Scientist: The target is an alpha/beta fold hydrolase from the Terrabacteria group.

Target sequence: MKFHEFGDKNLPPILLIHGGGSSWWNYLRQARILSEEYRIILPTLNGHGEEYQLDYVSTEDSALEILEYIKANCGGKLFAIGGVSLGGQIAMELLSLDSEIAE

Starting binder: DDDDDDDDDASFVLVFPRSDAPPAPAAATARRVLPDVRLRISETRNDIIIQFSAPRDSDAYDDAVLRLLLAIFGRRRR

A model of the two together, with the target as the first chain:
Amino acid sequence: MKFHEFGDKNLPPILLIHGGGSSWWNYLRQARILSEEYRIILPTLNGHGEEYQLDYVSTEDSALEILEYIKANCGGKLFAIGGVSLGGQIAMELLSLDSEIAE
Amino acid sequence: DDDDDDDDDASFVLVFPRSDAPPAPAAATARRVLPDVRLRISETRNDIIIQFSAPRDSDAYDDAVLRLLLAIFGRRRR
Repeated sequence: MKFHEFGDKNLPPILLIHGGGSSWWNYLRQARILSEEYRIILPTLNGHGEEYQLDYVSTEDSALEILEYIKANCGGKLFAIGGVSLGGQIAMELLSLDSEIAE
Repeated sequence: DDDDDDDDDASFVLVFPRSDAPPAPAAATARRVLPDVRLRISETRNDIIIQFSAPRDSDAYDDAVLRLLLAIFGRRRR
């Protein structure tokens, strides 16, 4: 799983997860605008986009990879989480795994 | 056959923490900027969850996501 970031690392982090059959660039316009006030984090899910060679396993597996990135790079907290279809399911799974991550 | 598993609607889920901003302003803001979109708003003890559906892969959908994010998170300070 690969993560694309926009905006200063000191800004509030917002995670936006793309849907099935898409990739991180689906949010590119939003990221370019919002990154002046927010740190935008756009993952490319396994099995999608440039990560096409990796297997998508499950929403829980995807959420665990994302959680590890957030702990390592964002202090374990996100200002907001957004997701489209499949990405919305992963967002809800992420919240289920760690309810404090959305603080 | 593609009419069973191919939903034309894509859902968007936005989760943000309980914050200083009260839930009513966020909900009212979303309804104001997305009048054509059916919104579902859920409140938990710790989170505010806004959901909506729109035709998948549409410019209207991308525009709705942007408008919602800017309206809730983008502050115009003057």

Colleague: All structures and binding effects here are computed, not measured, and may be mistaken.

Scientist: What does S11I+I49Y do to the binder? S11 hydrogen-bonds to the target's S85, including a backbone-to-backbone bond, and I49 rests against the target's M92.

Colleague: The mutant ranks about level with the starting design, which remains the incumbent. I11 keeps only the backbone-to-backbone bond, while Y49 reaches target L95 as well as M92. Either both changes are minor or they offset each other.

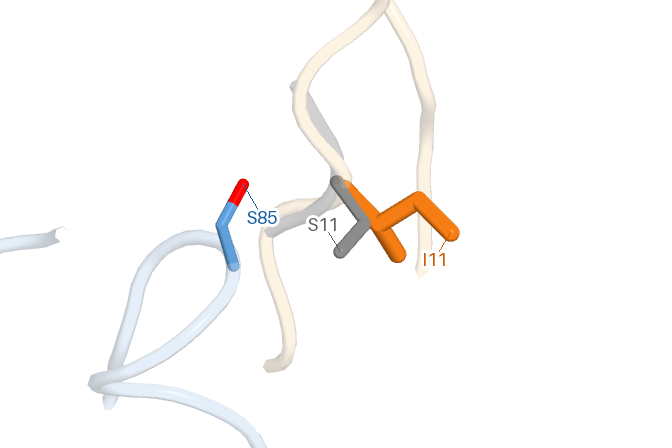
S11I beside target S85, with the old side chain in gray, the new one in orange and target residues in blue. In every panel, a dashed line is a polar contact in that particular model; the discussion ignores those that don't recur across predictions.

Scientist: And F16L? That phenylalanine, in the binder's first strand, lies against target A80.

Colleague: Predicted affinity rises, and this mutant becomes the incumbent. L16 only grazes A80, and binder N46 gains a hydrogen bond to the backbone of target S99. Perhaps the smaller side chain lets the binder settle more comfortably.

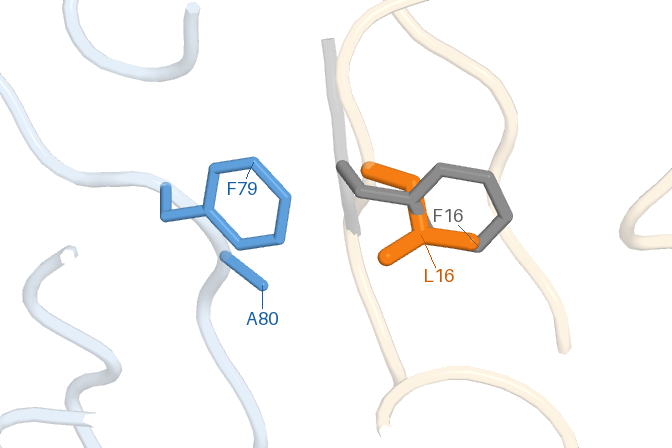
F16L with target F79 and A80.

Scientist: Next is A10H+R77H. Binder A10 just brushes target S85, and R77, in a loop, does the same to target E37.

Colleague: The ranking holds, so neither is kept. H10 hydrogen-bonds to S85, and H77 has no lasting contact. Both positions seem peripheral.

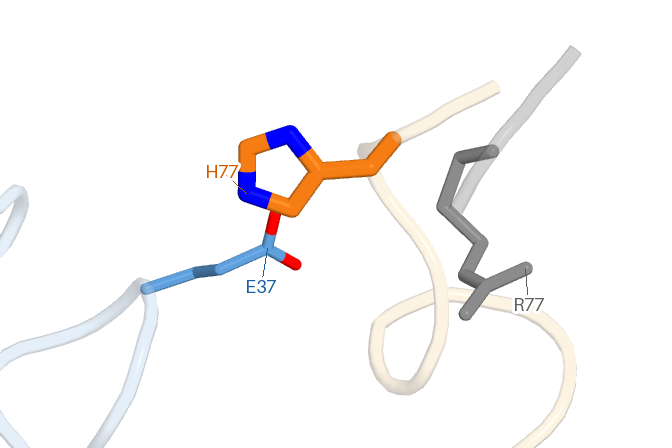
R77H near target E37, with the old binder laid onto the new pose.

Scientist: How about V15W+Y61M? V15 pairs its backbone with target I81 and touches L95, while Y61, in the binder's third helix, leans on target V84.

Colleague: It ranks much like the incumbent, which stays. W15 keeps the pairing and spreads over target A80, I81, L95 and A102, and M61 still meets V84. However, binder P17 loses target E103, and N46 loses its bond to S99. The added bulk may trade some contacts for others.

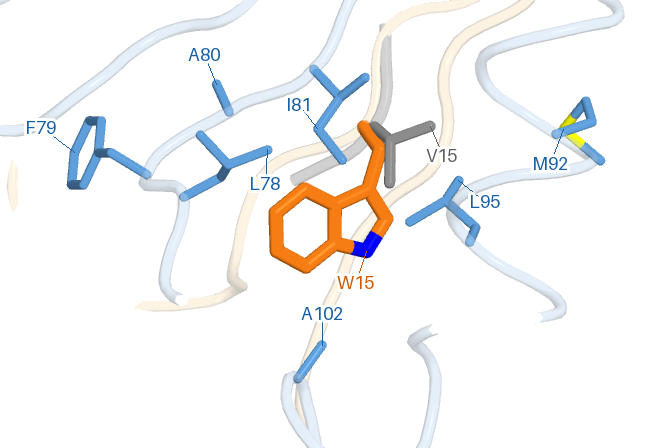
V15W among target L78, F79, A80, I81, M92, L95 and A102.

Scientist: What about V15I alone, a smaller step from that valine beside target I81 and L95?

Colleague: Predicted affinity is essentially unchanged, and valine stays. I15 retains the backbone bond and nestles against target I81, A91, M92 and L95. Isoleucine suits that hydrophobic patch, but the wider contact brings no evident gain.

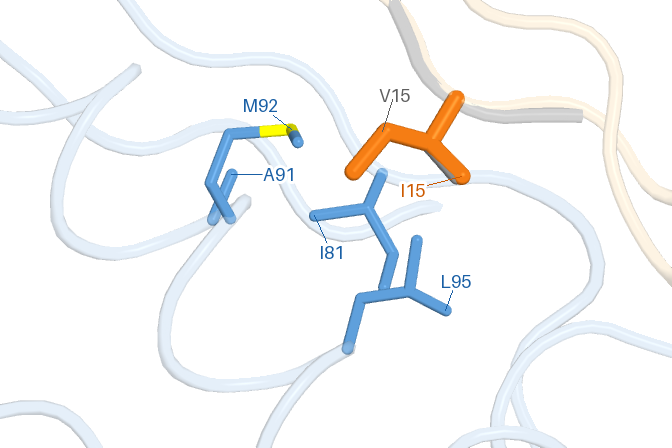
V15I with target I81, A91, M92 and L95.

Scientist: Now F12I+D62N. F12 covers target Y27, G82, G83 and V84, whereas D62 has no persistent partner.

Colleague: This ranks lower and is dropped. I12 makes only glancing contact with G83 and V84, though N62 bonds to the backbone of target N26 and touches Q30. Glycines leave a flat surface that a ring covers well, so losing phenylalanine is the likelier cause, although the mutations aren't separated.

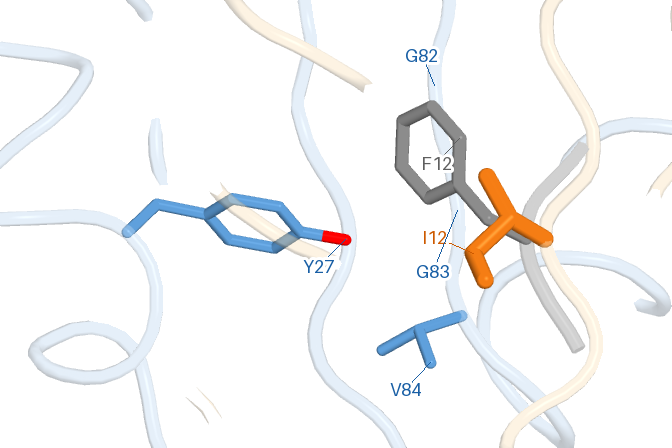
F12I with target Y27, G82, G83 and V84.

Scientist: And L14I+L66M? Binder L14 skims target I81 and G82, and L66 sits against target R29 and Q30.

Colleague: The ranking hardly moves, and the incumbent stands. Both replacements keep the same partners, as one might expect when hydrophobic side chains of similar size are exchanged.

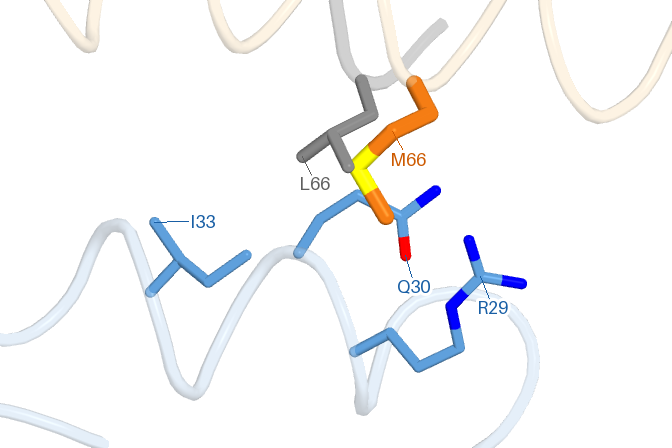
L66M with target R29, Q30 and I33.

Scientist: What happens with V65G+F73Y, both in the third helix? V65 lightly touches target Q30. F73 lies among target I14, Y38, F79 and A80, with a backbone hydrogen bond to Y38.

Colleague: Predicted affinity falls, so both are discarded. G65 has no stable contact, Y73 loses I14, and binder L69 loses Q30. Glycine may loosen the helix, or the tyrosine hydroxyl may fit poorly in a largely hydrophobic site.

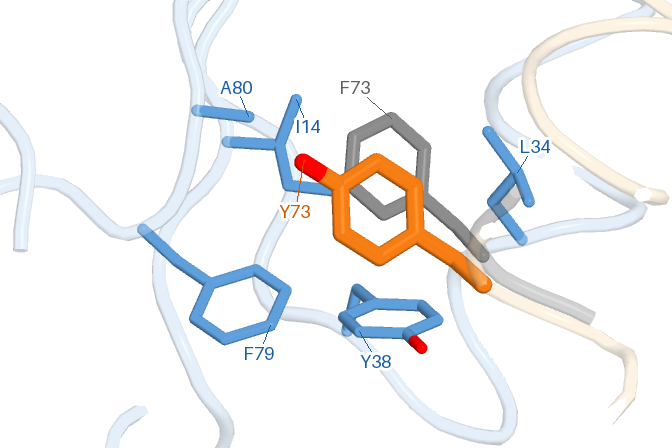
F73Y among target I14, L34, Y38, F79 and A80.

Scientist: Take N46H. This binder loop residue hydrogen-bonds to the backbone of target S99.

Colleague: It ties with the incumbent, and asparagine is retained. H46 gives up the bond and rests against target S99 and E100. That contact may compensate, or the bond may be worth little.

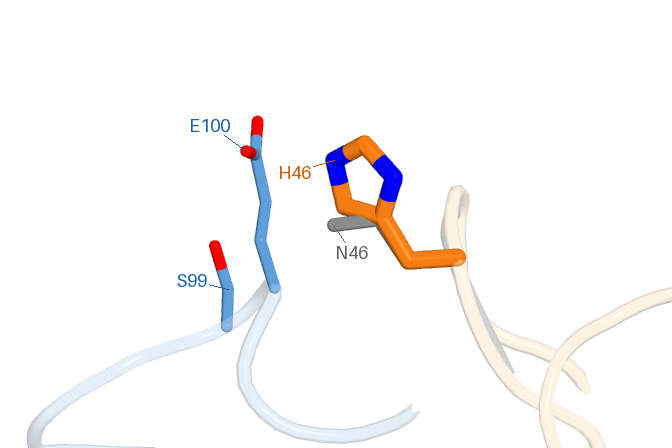
N46H with target S99 and E100.

Scientist: What about F73L, replacing the ring that meets target I14, Y38, F79 and A80?

Colleague: There's no appreciable change in rank, and F73 stays. Leucine loses A80 but keeps the others, along with the backbone bond to Y38. This site apparently accepts a hydrophobic side chain without a ring.

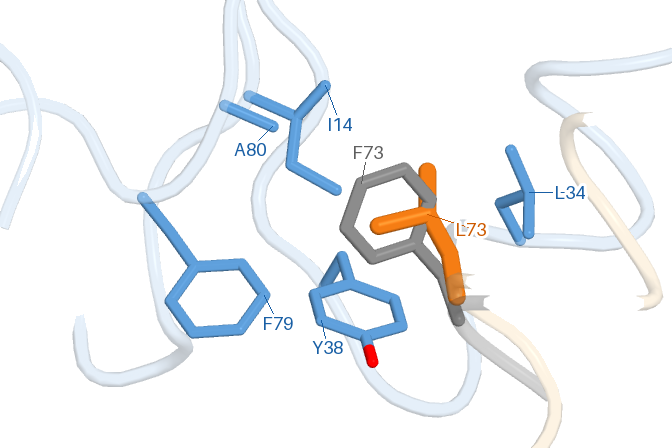
F73L among target I14, L34, Y38, F79 and A80.

Scientist: Then A10V+R75K? A10 brushes target S85, while R75 lies against target E37 and makes a backbone hydrogen bond to it.

Colleague: Predicted affinity stays about the same, so the incumbent does too. V10 only skims target V84 and S85. K75 loses the bond but keeps a positive charge beside the acidic E37, which may be enough.

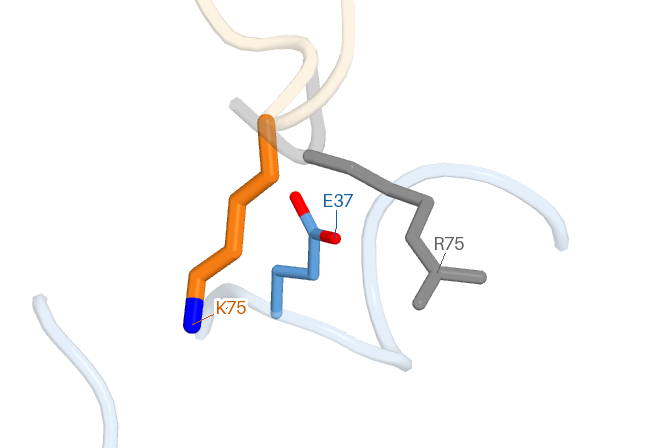
R75K beside target E37.

Scientist: How does P17K+I49R fare? P17 contacts target A102 and E103, and I49 contacts target M92.

Colleague: It ranks worse and isn't adopted. K17 keeps its neighbors and adds bonds to the backbones of target F79 and E103, but R49 scarcely reaches M92 and L95, and binder N46 loses its S99 bond. A charge on that hydrophobic patch could be costly, as could losing proline's rigidity.

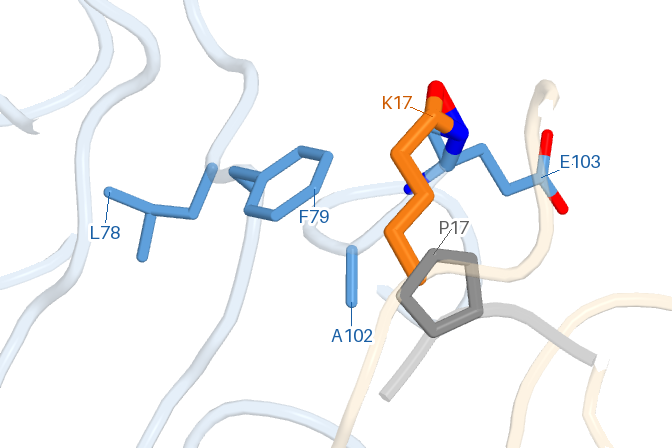
P17K with target L78, F79, A102 and E103.

Scientist: And S11M+I49F, changing the serine bonded to target S85 and the isoleucine on target M92?

Colleague: The mutant ranks alongside the incumbent without replacing it. M11 keeps the backbone pairing, and F49 touches M92 and L95. Elsewhere, binder D62 and V65 engage target Q30, and R76 meets target E37. As with tyrosine, an aromatic residue seems acceptable at position 49.

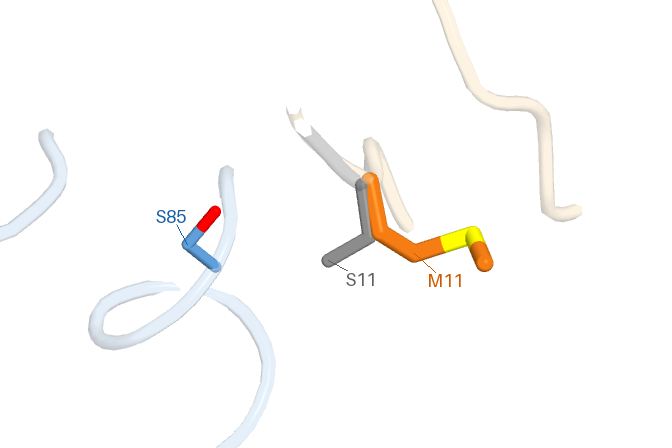
S11M beside target S85.

Scientist: What of L69M? This helix leucine touches the target's L16 and Q30.

Colleague: Predicted affinity holds steady, and leucine stays. M69 reaches the same partners, probably because it is similarly long and hydrophobic. Binder F12 loses target Y27 with no apparent penalty.

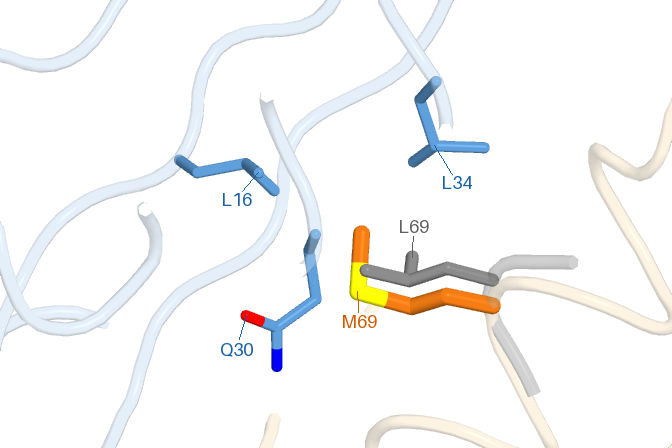
L69M with target L16, Q30 and L34.

Scientist: Next, D47N+L66S. D47, in the binder's third strand, sits loosely by target L95, S99 and A102. L66 lies against target R29 and Q30.

Colleague: This ranks higher, and both mutations enter the incumbent. N47 hydrogen-bonds to the backbone of A102, and S66 keeps only Q30. Unlike aspartate, asparagine can donate a side-chain hydrogen bond, and it removes a negative charge near the target's acidic E100 and E103. That is plausible, but serine could contribute too.

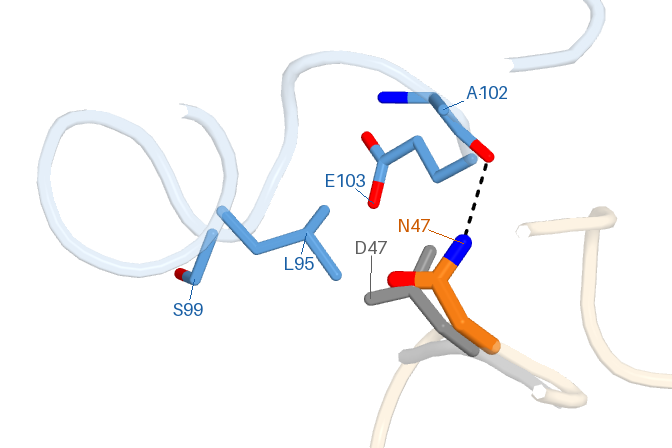
D47N with target L95, S99, A102 and E103.

Scientist: What about S11A+F12I? S11 bonds to target S85, and F12 spans target Y27, G82, G83 and V84.

Colleague: Predicted affinity falls, and the incumbent is kept. A11 retains just the backbone pairing, and I12 holds only V84. Both mutants containing F12I rank lower, while other replacements of S11 are tolerated. That points to the missing ring, though F12I never appears alone.

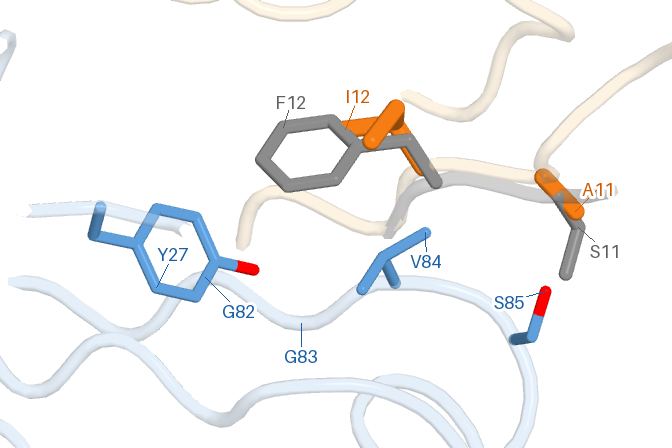
F12I and S11A with target Y27, G82, G83, V84 and S85.

Scientist: And L16Y+L69V? The binder's L16 grazes target A80 and A102, while L69 meets the target's own L16, Y27 and Q30.

Colleague: The pair ranks worse and is set aside. Y16 sits loosely near target F79, A80 and A102. V69 loses its partners and only brushes target L34, and binder F12 loses Y27. Valine may be too short and a poorer helix former, or a ring at position 16 may again be unfavorable.

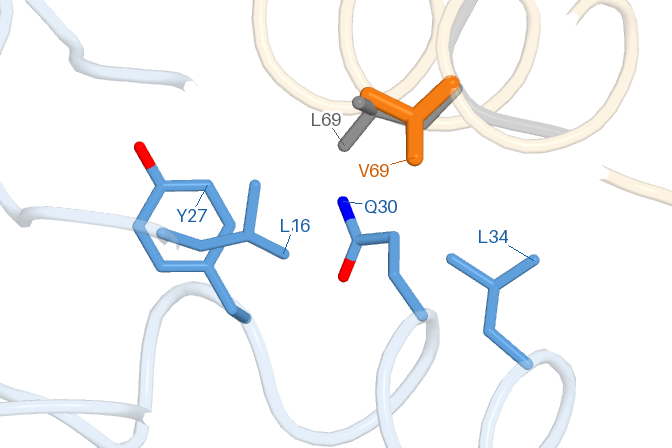
L69V with target L16, Y27, Q30 and L34.

Scientist: How about V15I+G74D? V15 pairs with target I81 and touches L95. G74, in the loop after the third helix, has faint contact with target L34 and E37.

Colleague: Predicted affinity rises, giving a new incumbent. I15 again fits against target I81, A91, M92 and L95, while D74 only skims target I33 and L34. V15I alone makes no difference on the earlier incumbent, so the gain may involve G74D or the combination of mutations. The contacts don't explain it.

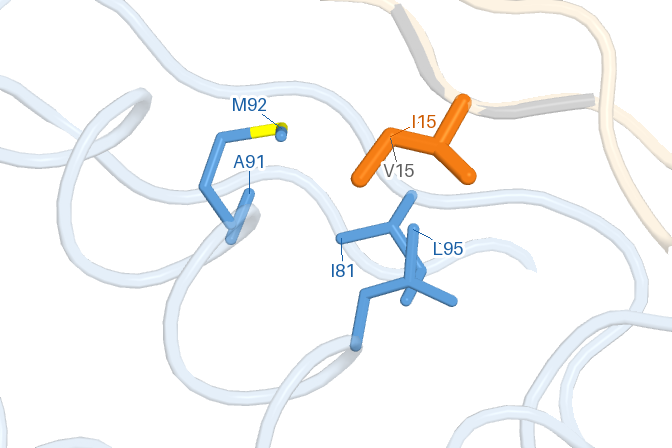
V15I with target I81, A91, M92 and L95.

Scientist: And V13T+N46H? V13 pairs its backbone with target G83 and touches G88 and M92. N46 bonds to the backbone of target S99.

Colleague: The rank is about the same, so neither is taken up. T13 keeps the pairing and M92 but loses G88, and H46 again rests on target S99 and E100. Threonine's valine-like shape probably preserves the strand.

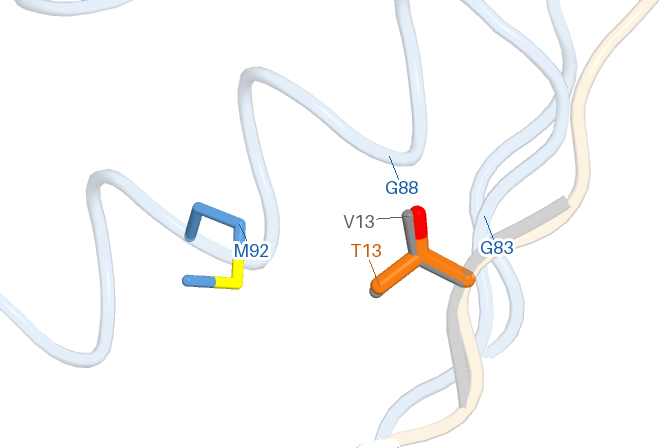
V13T with target G83, G88 and M92.

Scientist: Which design is best overall?

Colleague: The incumbent carrying V15I+F16L+D47N+L66S+G74D. It ranks far higher than the start, and its interface is predicted with confidence.

Its sequence is: DDDDDDDDDASFVLILPRSDAPPAPAAATARRVLPDVRLRISETRNNIIIQFSAPRDSDAYDDAVSRLLLAIFDRRRR

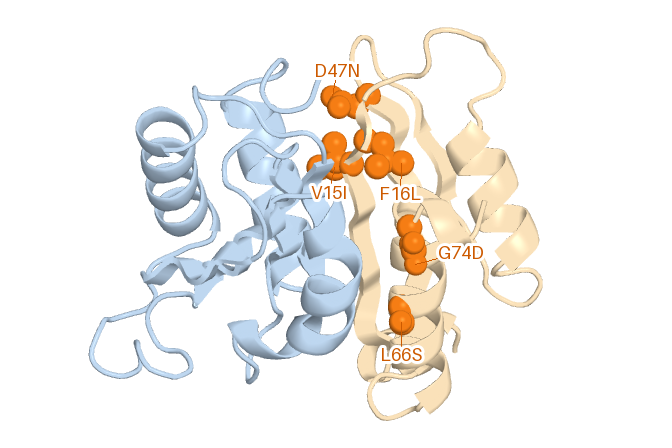
The whole final complex, with the target pale blue, the binder pale orange and the side chains that differ from the start as orange spheres.

Scientist: So what does this target want from a binder?

Colleague: The predictions favor a strand whose backbone pairs with target S85, G83 and I81 through binder positions 11, 13 and 15, where the side chains can vary. They favor phenylalanine at 12 over the target's glycines, hydrophobic residues at 15 and 49 against target M92 and L95, and leucine over phenylalanine at 16.

On the helix, they favor leucine or methionine at 69 and phenylalanine or leucine at 73, facing the target's hydrophobic surface around I14, L16 and F79. Binder Y61 and L70 add contacts with target V84 and L34. Around the edges, the best design has N46 and N47 bonding to the target's backbone and R75 forming a salt bridge with target E37. N47, S66, I15 and D74 earn their places only in pairs.

The predictions disfavor mutants that shrink 12 or 69, put charges at 17 and 49, or combine glycine at 65 with tyrosine at 73, though each warning rests on paired mutations. Extra contacts alone often leave predicted affinity unchanged.